The surface this nanobody covers is made largely of β-strands, with loops along its edges. It belongs to a PilZ domain-containing protein from Bacillaceae, and it mixes nonpolar side chains with small polar ones and lysines.

Target sequence: MADERRIEPFRYSFNEPLPGFYNKKLSPNISGPLQVKDISLNGLRFSCDENPDLSMKDEVLLSFIYHKETYSAEGRIIWISSDNRTMTCGVNVFMFPESLRNEIYRLGESLNKNKNFI

Starting nanobody: QVQLQESGGGLVQAGGSLRLSCAASGSNYRFLHTGWYRQAPGKEREQVAGIFPNGNTYYADSVKGRFTISRDNDTVYLQMNSLKPEDTAVYYCAAIVVDISGRYSASRYWGQGTQVTVSS

Here is the predicted structure of the unmutated complex.
């Protein structure tokens, strides 16, 4: 059971960020384009234009394109980092579709093959 | 490029119904979000409803229970029931799309709008 943490805590950083879109679950007019920077089995990190109406603990609906396919996810913002024009959000994703989870596992295997210690 | 064309607007009596359509044309695109917006004369454009690719939807409070957004292939619909004079506006569809033929980029496209007029 402790070994699950050695398997799960990777993040795959995309060389070309994935285009996507968010909206707040409880205030759906609060929305905008995003770029997915990295992904893990438990969540993702995205960047977007500064939006003061996005806050910690907000639940968001997300869509993004990977390998010409559209994926959707729902999660909660667990941290925000802002500079003047751009904000970056970390999201704990409640559930990924199985096809996307399989791709995340595959990406994680590719990352481990490129590291000095596995 | 992606083109959006609204249809289905018109004049209707209060309490009546209309069904708006937003047909998308183009190739090598994926839609991330499609929404309906409206603008009455002298007012700001407001979001009415939206749909994600997985079928999740949302609505403005002013139309909840009366309007339904749906998607069938490349067409997004807005079923508007129990219409009120306050619903009179130009209705626009808009979509966030990604061009998948080259470098992936996201863009917002707007239709030209369709007039909805609800008489008392």
């Amino acid at each position: 059971m402790a070994d699950e943490r050695r398997i799960e805590p990777f993040r795959y950083s995309f060389n070309e960020p994935l285009p996507g879109f968010y909206n707040k679950k409880l205030s759906p007019n609060i929305s905008g384009p995003l770029q997915v920077k990295d992904i893990s089995l438990n969540g993702l990190r995205f960047s977007c234009d500064e939006n003061p109406d996005l806050s910690m603990k907000d639940e968001v609906l997300l869509s993004f394109i990977y390998h010409k396919e559209t994926y959707s996810a729902e999660g909660r913002i667990i941290w925000i980092s802002s500079d003047n024009r751009t904000m970056t959000c970390g999201v704990n994703v409640f559930m990924f579709p199985e096809s996307l989870r399989n791709e995340i596992y595959r990406l994680g295997e590719s990352l481990n093959k490129n590291k000095n210690f596995i | 490029q992606v083109q959006l064309q609204e249809s289905g607007g018109g004049l209707v009596q209060a309490g009546g119904s209309l069904r708006l359509s937003c047909a998308a044309s183009g190739s090598n695109y994926r839609f991330l979000h499609t929404g309906w917006y409206r603008q009455a004369p002298g007012k700001e454009r407001e979001q009415v409803a939206g749909i994600f690719p997985n079928g999740n939807t949302y609505y403005a409070d002013s139309v909840k229970g009366r309007f339904t957004i749906s998607r069938d292939n490349d067409t997004v619909y807005l079923q508007m029931n129990s219409l009120k004079p306050e619903d009179t506006a130009v209705y626009y569809c808009a979509a966030i799309v990604v061009d998948i033929s080259g470098r992936y980029s996201a863009s917002r496209y707007w239709g030209q709008g369709t007039q909805v007029t609800v008489s008392s």

Residues are numbered sequentially along each chain, not by an antibody scheme, and belong to the nanobody unless assigned to the target. All structures and outcomes here are computed predictions, untested by experiment. Each round makes two replacements in the template, the best design so far, and is judged against it.

Round 1 pairs L32T with F52R. L32, in CDR1, lies against target G20, F21, F64 and I65, while F52, in CDR2, meets target F21 and N23. The pair is computed to be strongly unfavorable, and no reliable binding pose emerges. Both replacements put polar groups beside target F21, so either could spoil a hydrophobic contact.

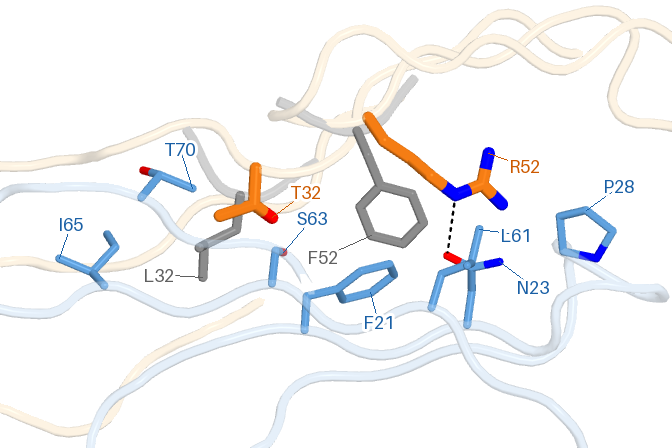
L32T and F52R near target F21, N23 and I65, with old side chains gray, new ones orange and target residues blue. In every panel, a dashed line is a polar contact in that particular model; some don't hold up in repeat predictions, and the text doesn't count them.

Round 2 tries Y58F and Y104Q. Y58, in CDR2, rests on target P28. Y104, in CDR3, touches target P19, I65 and K68 and hydrogen-bonds to that lysine's backbone. The computed effect is neutral, and the template stays. F58 still meets target P28, while Q104 keeps only target P19, suggesting that the other contacts of Y104 are dispensable here.

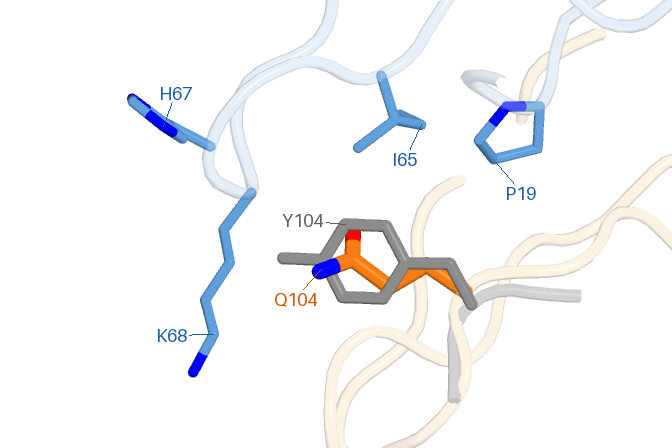
Y104Q beside target P19, I65, H67 and K68.

Round 3 combines V98I and Y104L, both in CDR3, where the valine and tyrosine share target P19 and I65. This is computed to be unfavorable, and the pose becomes uncertain. Both new side chains are hydrophobic, so shape may be the difficulty, though the two effects cannot be separated.

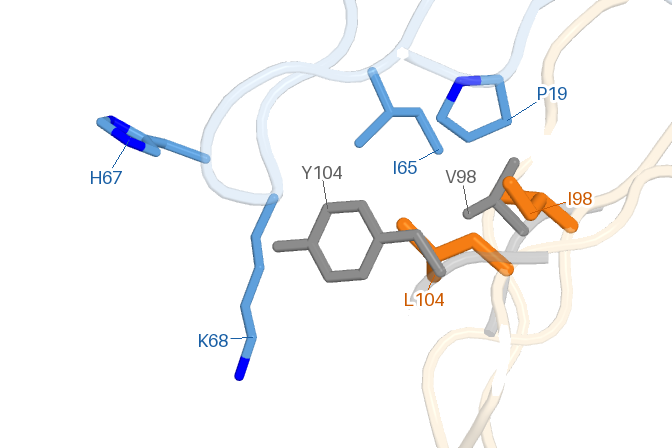
V98I and Y104L near target P19, I65 and K68.

In round 4, P53K alters a CDR2 proline that sits on target S63 and T70, and A106V enlarges a CDR3 alanine that grazes target P19. The result is computed to be strongly unfavorable, with no dependable placement of the nanobody. Proline restricts the backbone, and a flexible lysine may let the loop lose its shape.

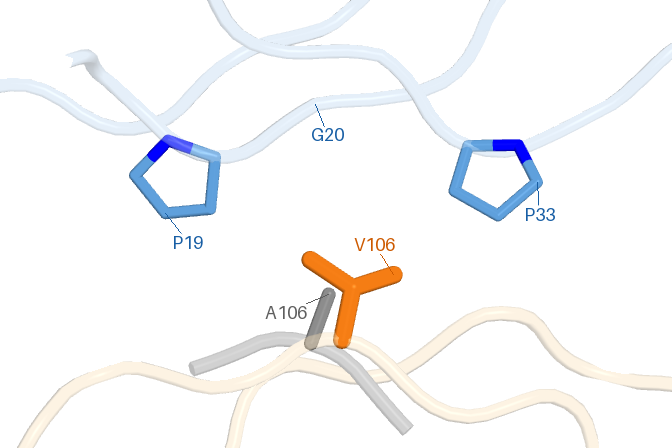
A106V near target P19, G20 and P33.

Round 5 joins L32T to Y104R, changing two residues that both contact target I65. The combination is computed to be very unfavorable and yields no convincing complex. Threonine offers less nonpolar surface than leucine, and arginine would bring positive charge toward target K68; either might contribute.

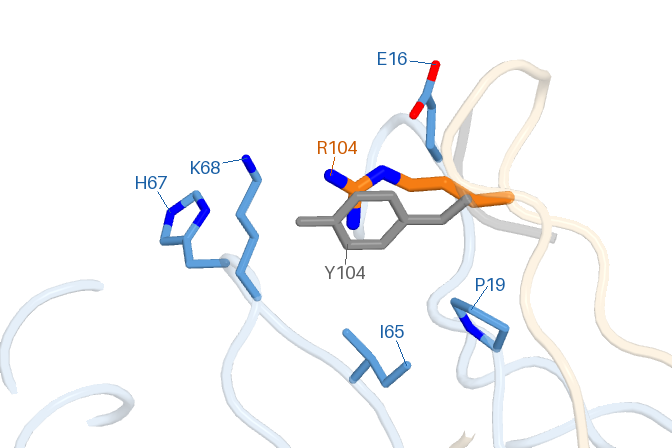
Y104R among target E16, P19, I65 and K68.

Round 6 brings P53V and V98E, at the proline over target S63 and T70 and the valine against target P19 and I65. It is computed to be unfavorable by a wide margin, and the pose is unresolved. Glutamate would be costly to bury against nonpolar residues, and valine cannot constrain a backbone as proline does.

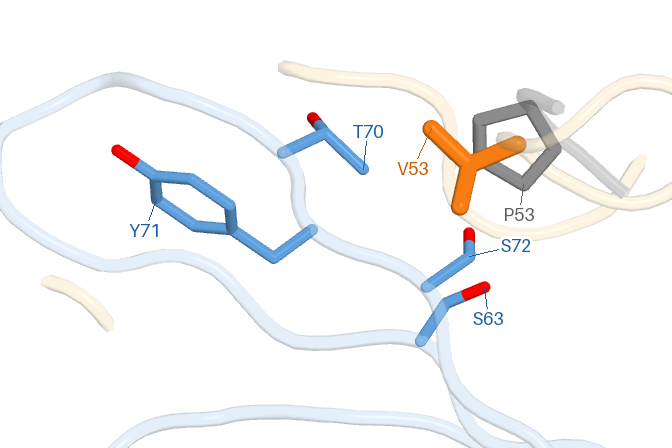
P53V, laid onto the earlier design's pose, near target S63, T70 and S72.

Round 7 combines L32T with F52L, at two residues that both lean on target F21. The variant is computed to be strongly unfavorable, without a trustworthy pose. L32T has now accompanied a large loss with three different partners, which implicates it, although it is never tried alone.

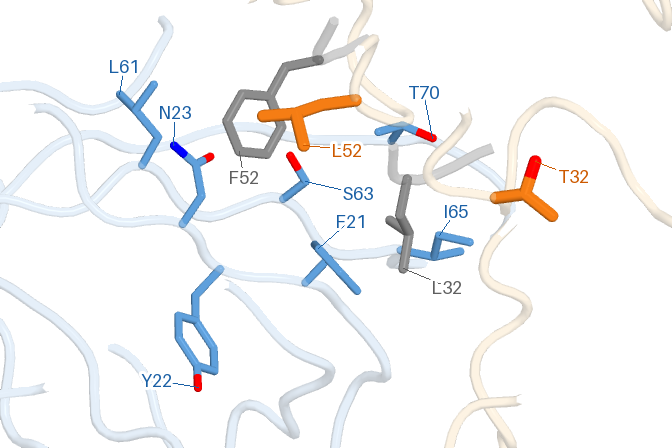
L32T and F52L near target F21, N23, S63 and I65.

The replacements in round 8 are H33Q and V98Y. H33, in CDR1, touches target F21, and V98 lies against target P19 and I65. Together they are computed to be highly unfavorable, leaving the binding geometry unsettled. Removing a ring from beside target F21 could be responsible, as could crowding a tyrosine into a valine's space.

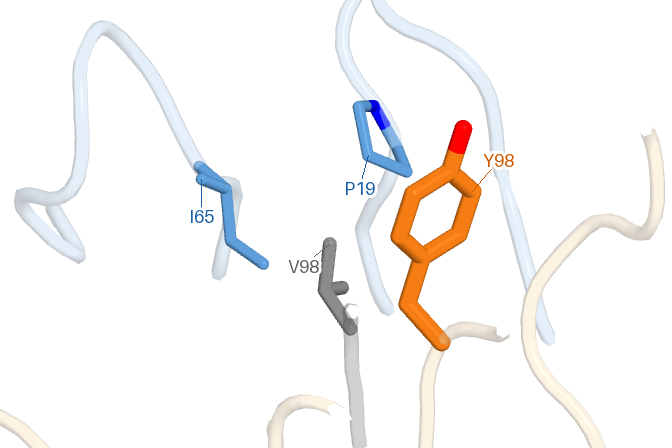
V98Y beside target P19 and I65.

Round 9 makes F52L and N54D in CDR2, where F52 meets target F21 and N23 and N54 touches target S72. The outcome is computed to be unfavorable, so the starting design remains the template. D54 stays on target S72, but L52 contacts target L61 in place of the phenylalanine's partners. Losing the broad aromatic face is a plausible cause.

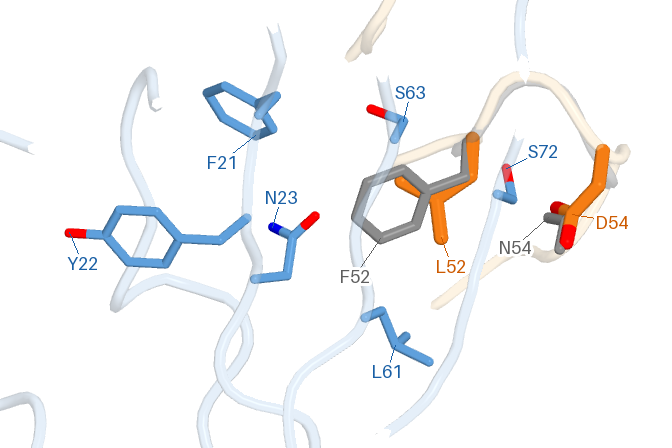
F52L and N54D near target F21, N23, L61 and S72.

Round 10 pairs N54D, next to target S72, with N56I, at a CDR2 asparagine that only brushes target L61. This pair is computed to be favorable and becomes the template. D54 forms backbone and side-chain hydrogen bonds with target S72, and I56 settles against target L61, a natural match of aliphatic groups.

Elsewhere, the backbones of L32 and framework Q47 hydrogen-bond to target S63 and N29, respectively. R30 reaches target T70, and V98 leaves target P19. Since N54D also appears in round 9, its benefit, if any, seems to depend on its neighbors.

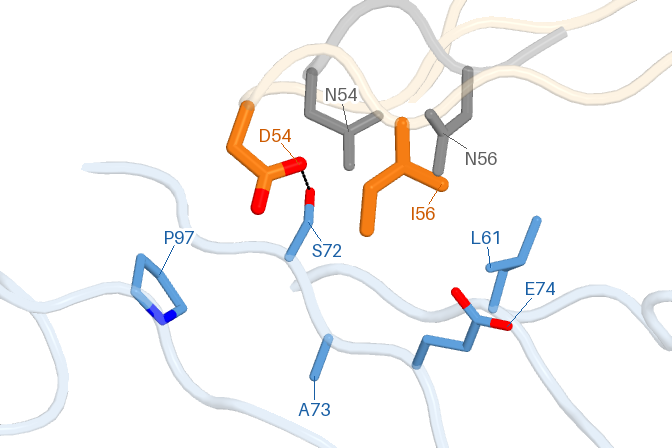
N54D and N56I near target L61, S72, A73 and E74.

Round 11 introduces R30V and Y58N. In the template, R30 of CDR1 contacts target I65 and T70 and hydrogen-bonds to the backbone of target K68. Y58 now lies against target N23, P28 and L61, hydrogen-bonding to the asparagine. The change is computed to be favorable, and both replacements are carried forward. V30 keeps target I65 and T70 while giving up the hydrogen bond. N58 hydrogen-bonds to the backbone of target K24 and K25 and touches target K25, P28 and L61. A short amide probably suits this exposed backbone, though removing positive charge near target K68 may also help.

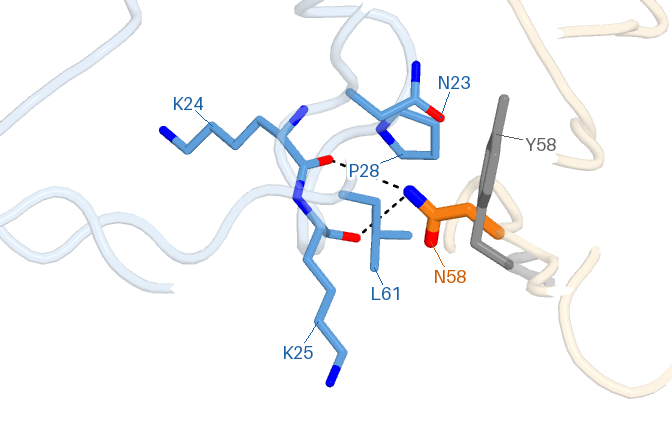
Y58N among target N23, K24, K25, P28 and L61.

Round 12 tests N58K and Y104F. N58 holds the backbone of target K24 and K25, and Y104 rests on target I65 and K68. The pair is computed to be sharply unfavorable, and no credible pose remains. Lysine cannot reproduce the amide's bonding geometry and adds charge near target lysines, which seems a likelier cause than the loss of a hydroxyl.

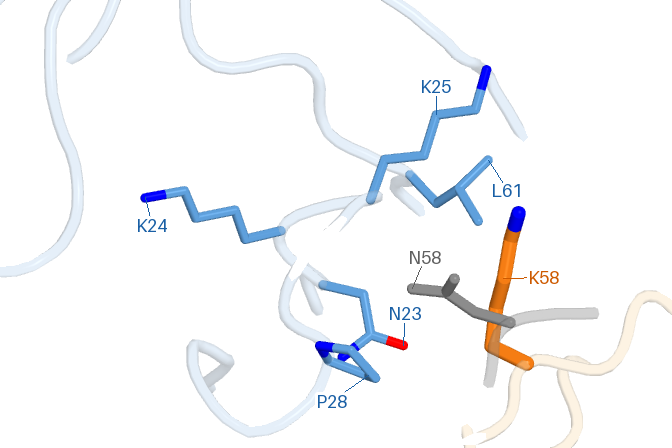
N58K near target N23, K24, K25 and P28.

Round 13 combines H33Y, facing target F21, with P53S, facing target S63 and T70. These replacements are computed to be strongly unfavorable, and the nanobody cannot be placed reliably. Once more a large loss accompanies removal of the proline, though the tyrosine may also fit poorly.

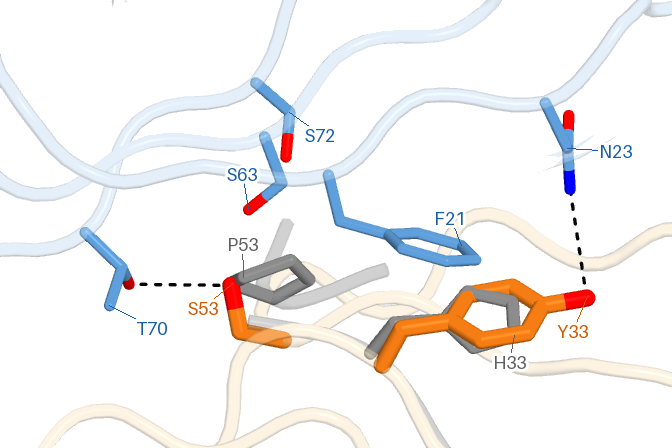
H33Y and P53S near target F21, N23, S63 and T70.

Round 14 makes F31Y, at a CDR1 residue with only a glancing contact to target T70, and I96R, at a CDR3 residue resting on target F21. The result is computed to be very unfavorable. Y31 stays peripheral and R96 still meets target F21, as L32 now does too. D54 trades its bond with the side chain of target S72 for one to the backbone, while N58 loses its bond to target K24 and its packing on target K25. A charge at a hydrophobic site may unsettle the wider interface.

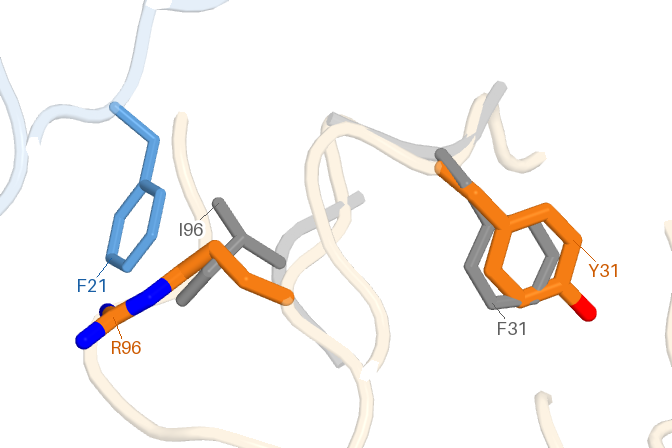
F31Y and I96R, with target F21.

In round 15, I56L and I96V alter the isoleucines on target L61 and F21, respectively. The computed outcome is essentially unchanged, and the template is kept. L56 shifts to target S72 and A73, and V96 retains target F21, joined by R108. D54 loses a hydrogen bond to target S72. Both positions appear to tolerate modest aliphatic changes.

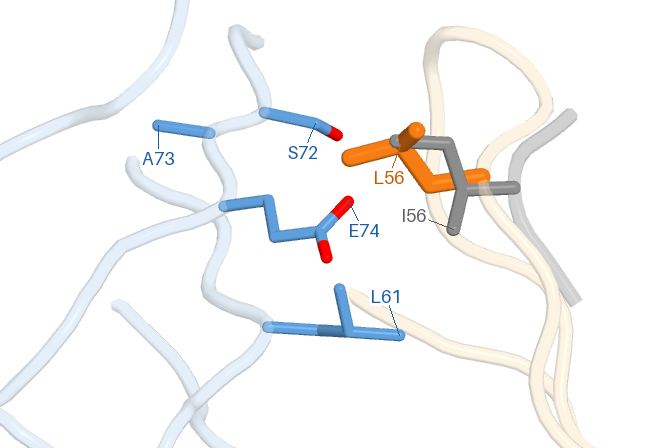
I56L near target L61, S72, A73 and E74.

Round 16 pairs P53A, over target S63 and T70, with I56L, beside target L61. It is computed to be strongly unfavorable. L56 keeps target L61, but A53 touches only target T70. F52 loses a contact with target L62, and N58 its bonds to the backbone of target K24 and K25. New contacts of Q47 with target N29 and V98 with target P19 do not compensate. Because I56L is tolerated in round 15, the proline's removal is the likelier cause, perhaps by loosening CDR2.

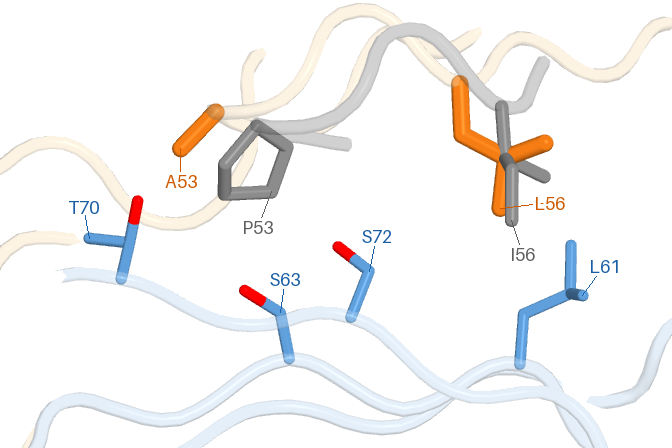
P53A and I56L near target L61, S63, T70 and S72.

Round 17 tries H33F and A106I. H33 contacts target F21, while A106 scarcely reaches target P19. The pair is computed to be favorable and forms the new template. F33 spans target F21 and N23, and I106 finds target P33. Added nonpolar contact at either site could explain the gain. The earlier H33Y and A106V each came with a replacement of P53, so those rounds say little about these positions.

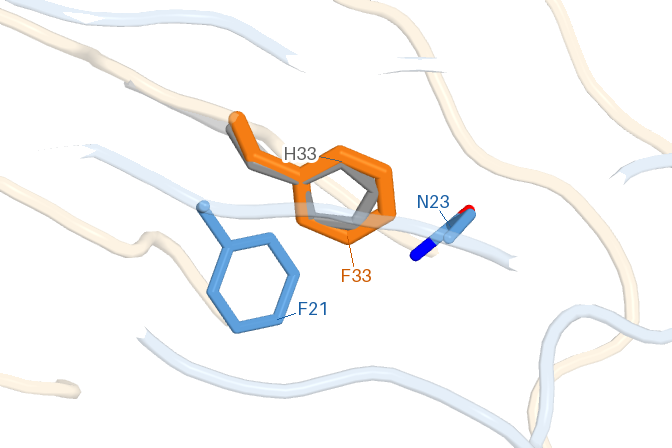
H33F beside target F21 and N23.

Round 18 makes Y59M, at a CDR2 residue that skims target L26 and P28, and I106L, at the contact with target P33. The effect is computed to be neutral, leaving the template in place. M59 remains marginal and L106 keeps target P33, so either aliphatic isomer seems to serve at position 106.

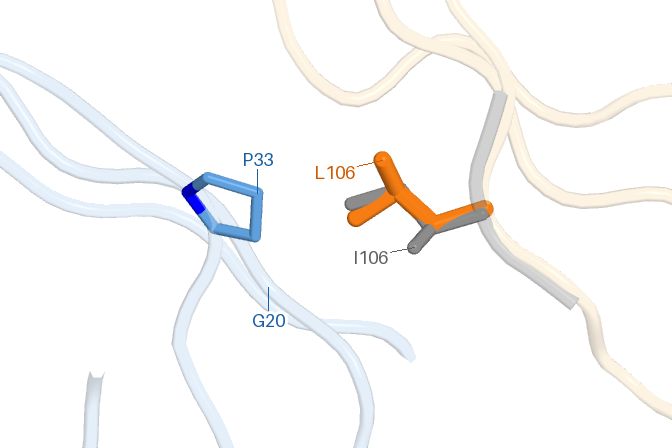
I106L near target G20 and P33.

The best design is therefore that of round 17, carrying R30V, H33F, N54D, N56I, Y58N and A106I. It is computed to be far more favorable than the start, and its interface is predicted with confidence.

Final nanobody: QVQLQESGGGLVQAGGSLRLSCAASGSNYVFLFTGWYRQAPGKEREQVAGIFPDGITNYADSVKGRFTISRDNDTVYLQMNSLKPEDTAVYYCAAIVVDISGRYSISRYWGQGTQVTVSS

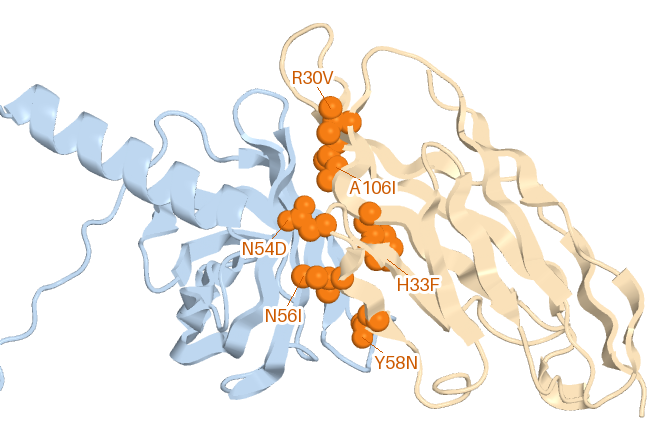
The final complex, with the target pale blue, the nanobody pale orange and side chains that differ from the start as orange spheres.

For this target, the predictions favor nonpolar side chains across the strands. L32 covers target G20, S63 and F64, while F33 and an aliphatic residue at 96 meet target F21. V30, V98 and Y104 gather around target I65, and isoleucine or leucine at 106 reaches target P33. In CDR2, the favored arrangement is aromatic F52 over target N23 and L61 to S63, rigid P53 against target S63 and T70, and an aliphatic residue at 56 near target L61.

Short polar side chains are favored beside this core. D54 bonds through its backbone to target S72, and N58 bonds to target N23 and the backbone of target K24 and L26. Framework Q47, A60 and K64 extend the contact along the target loop from L26 to N29.

The predictions argue against replacing P53, putting threonine at 32, enlarging V98, or introducing charge at 52, 58, 96 or 98. Since all replacements come in pairs, these warnings are inferences, best supported at positions 53 and 32, where large losses recur with different partners.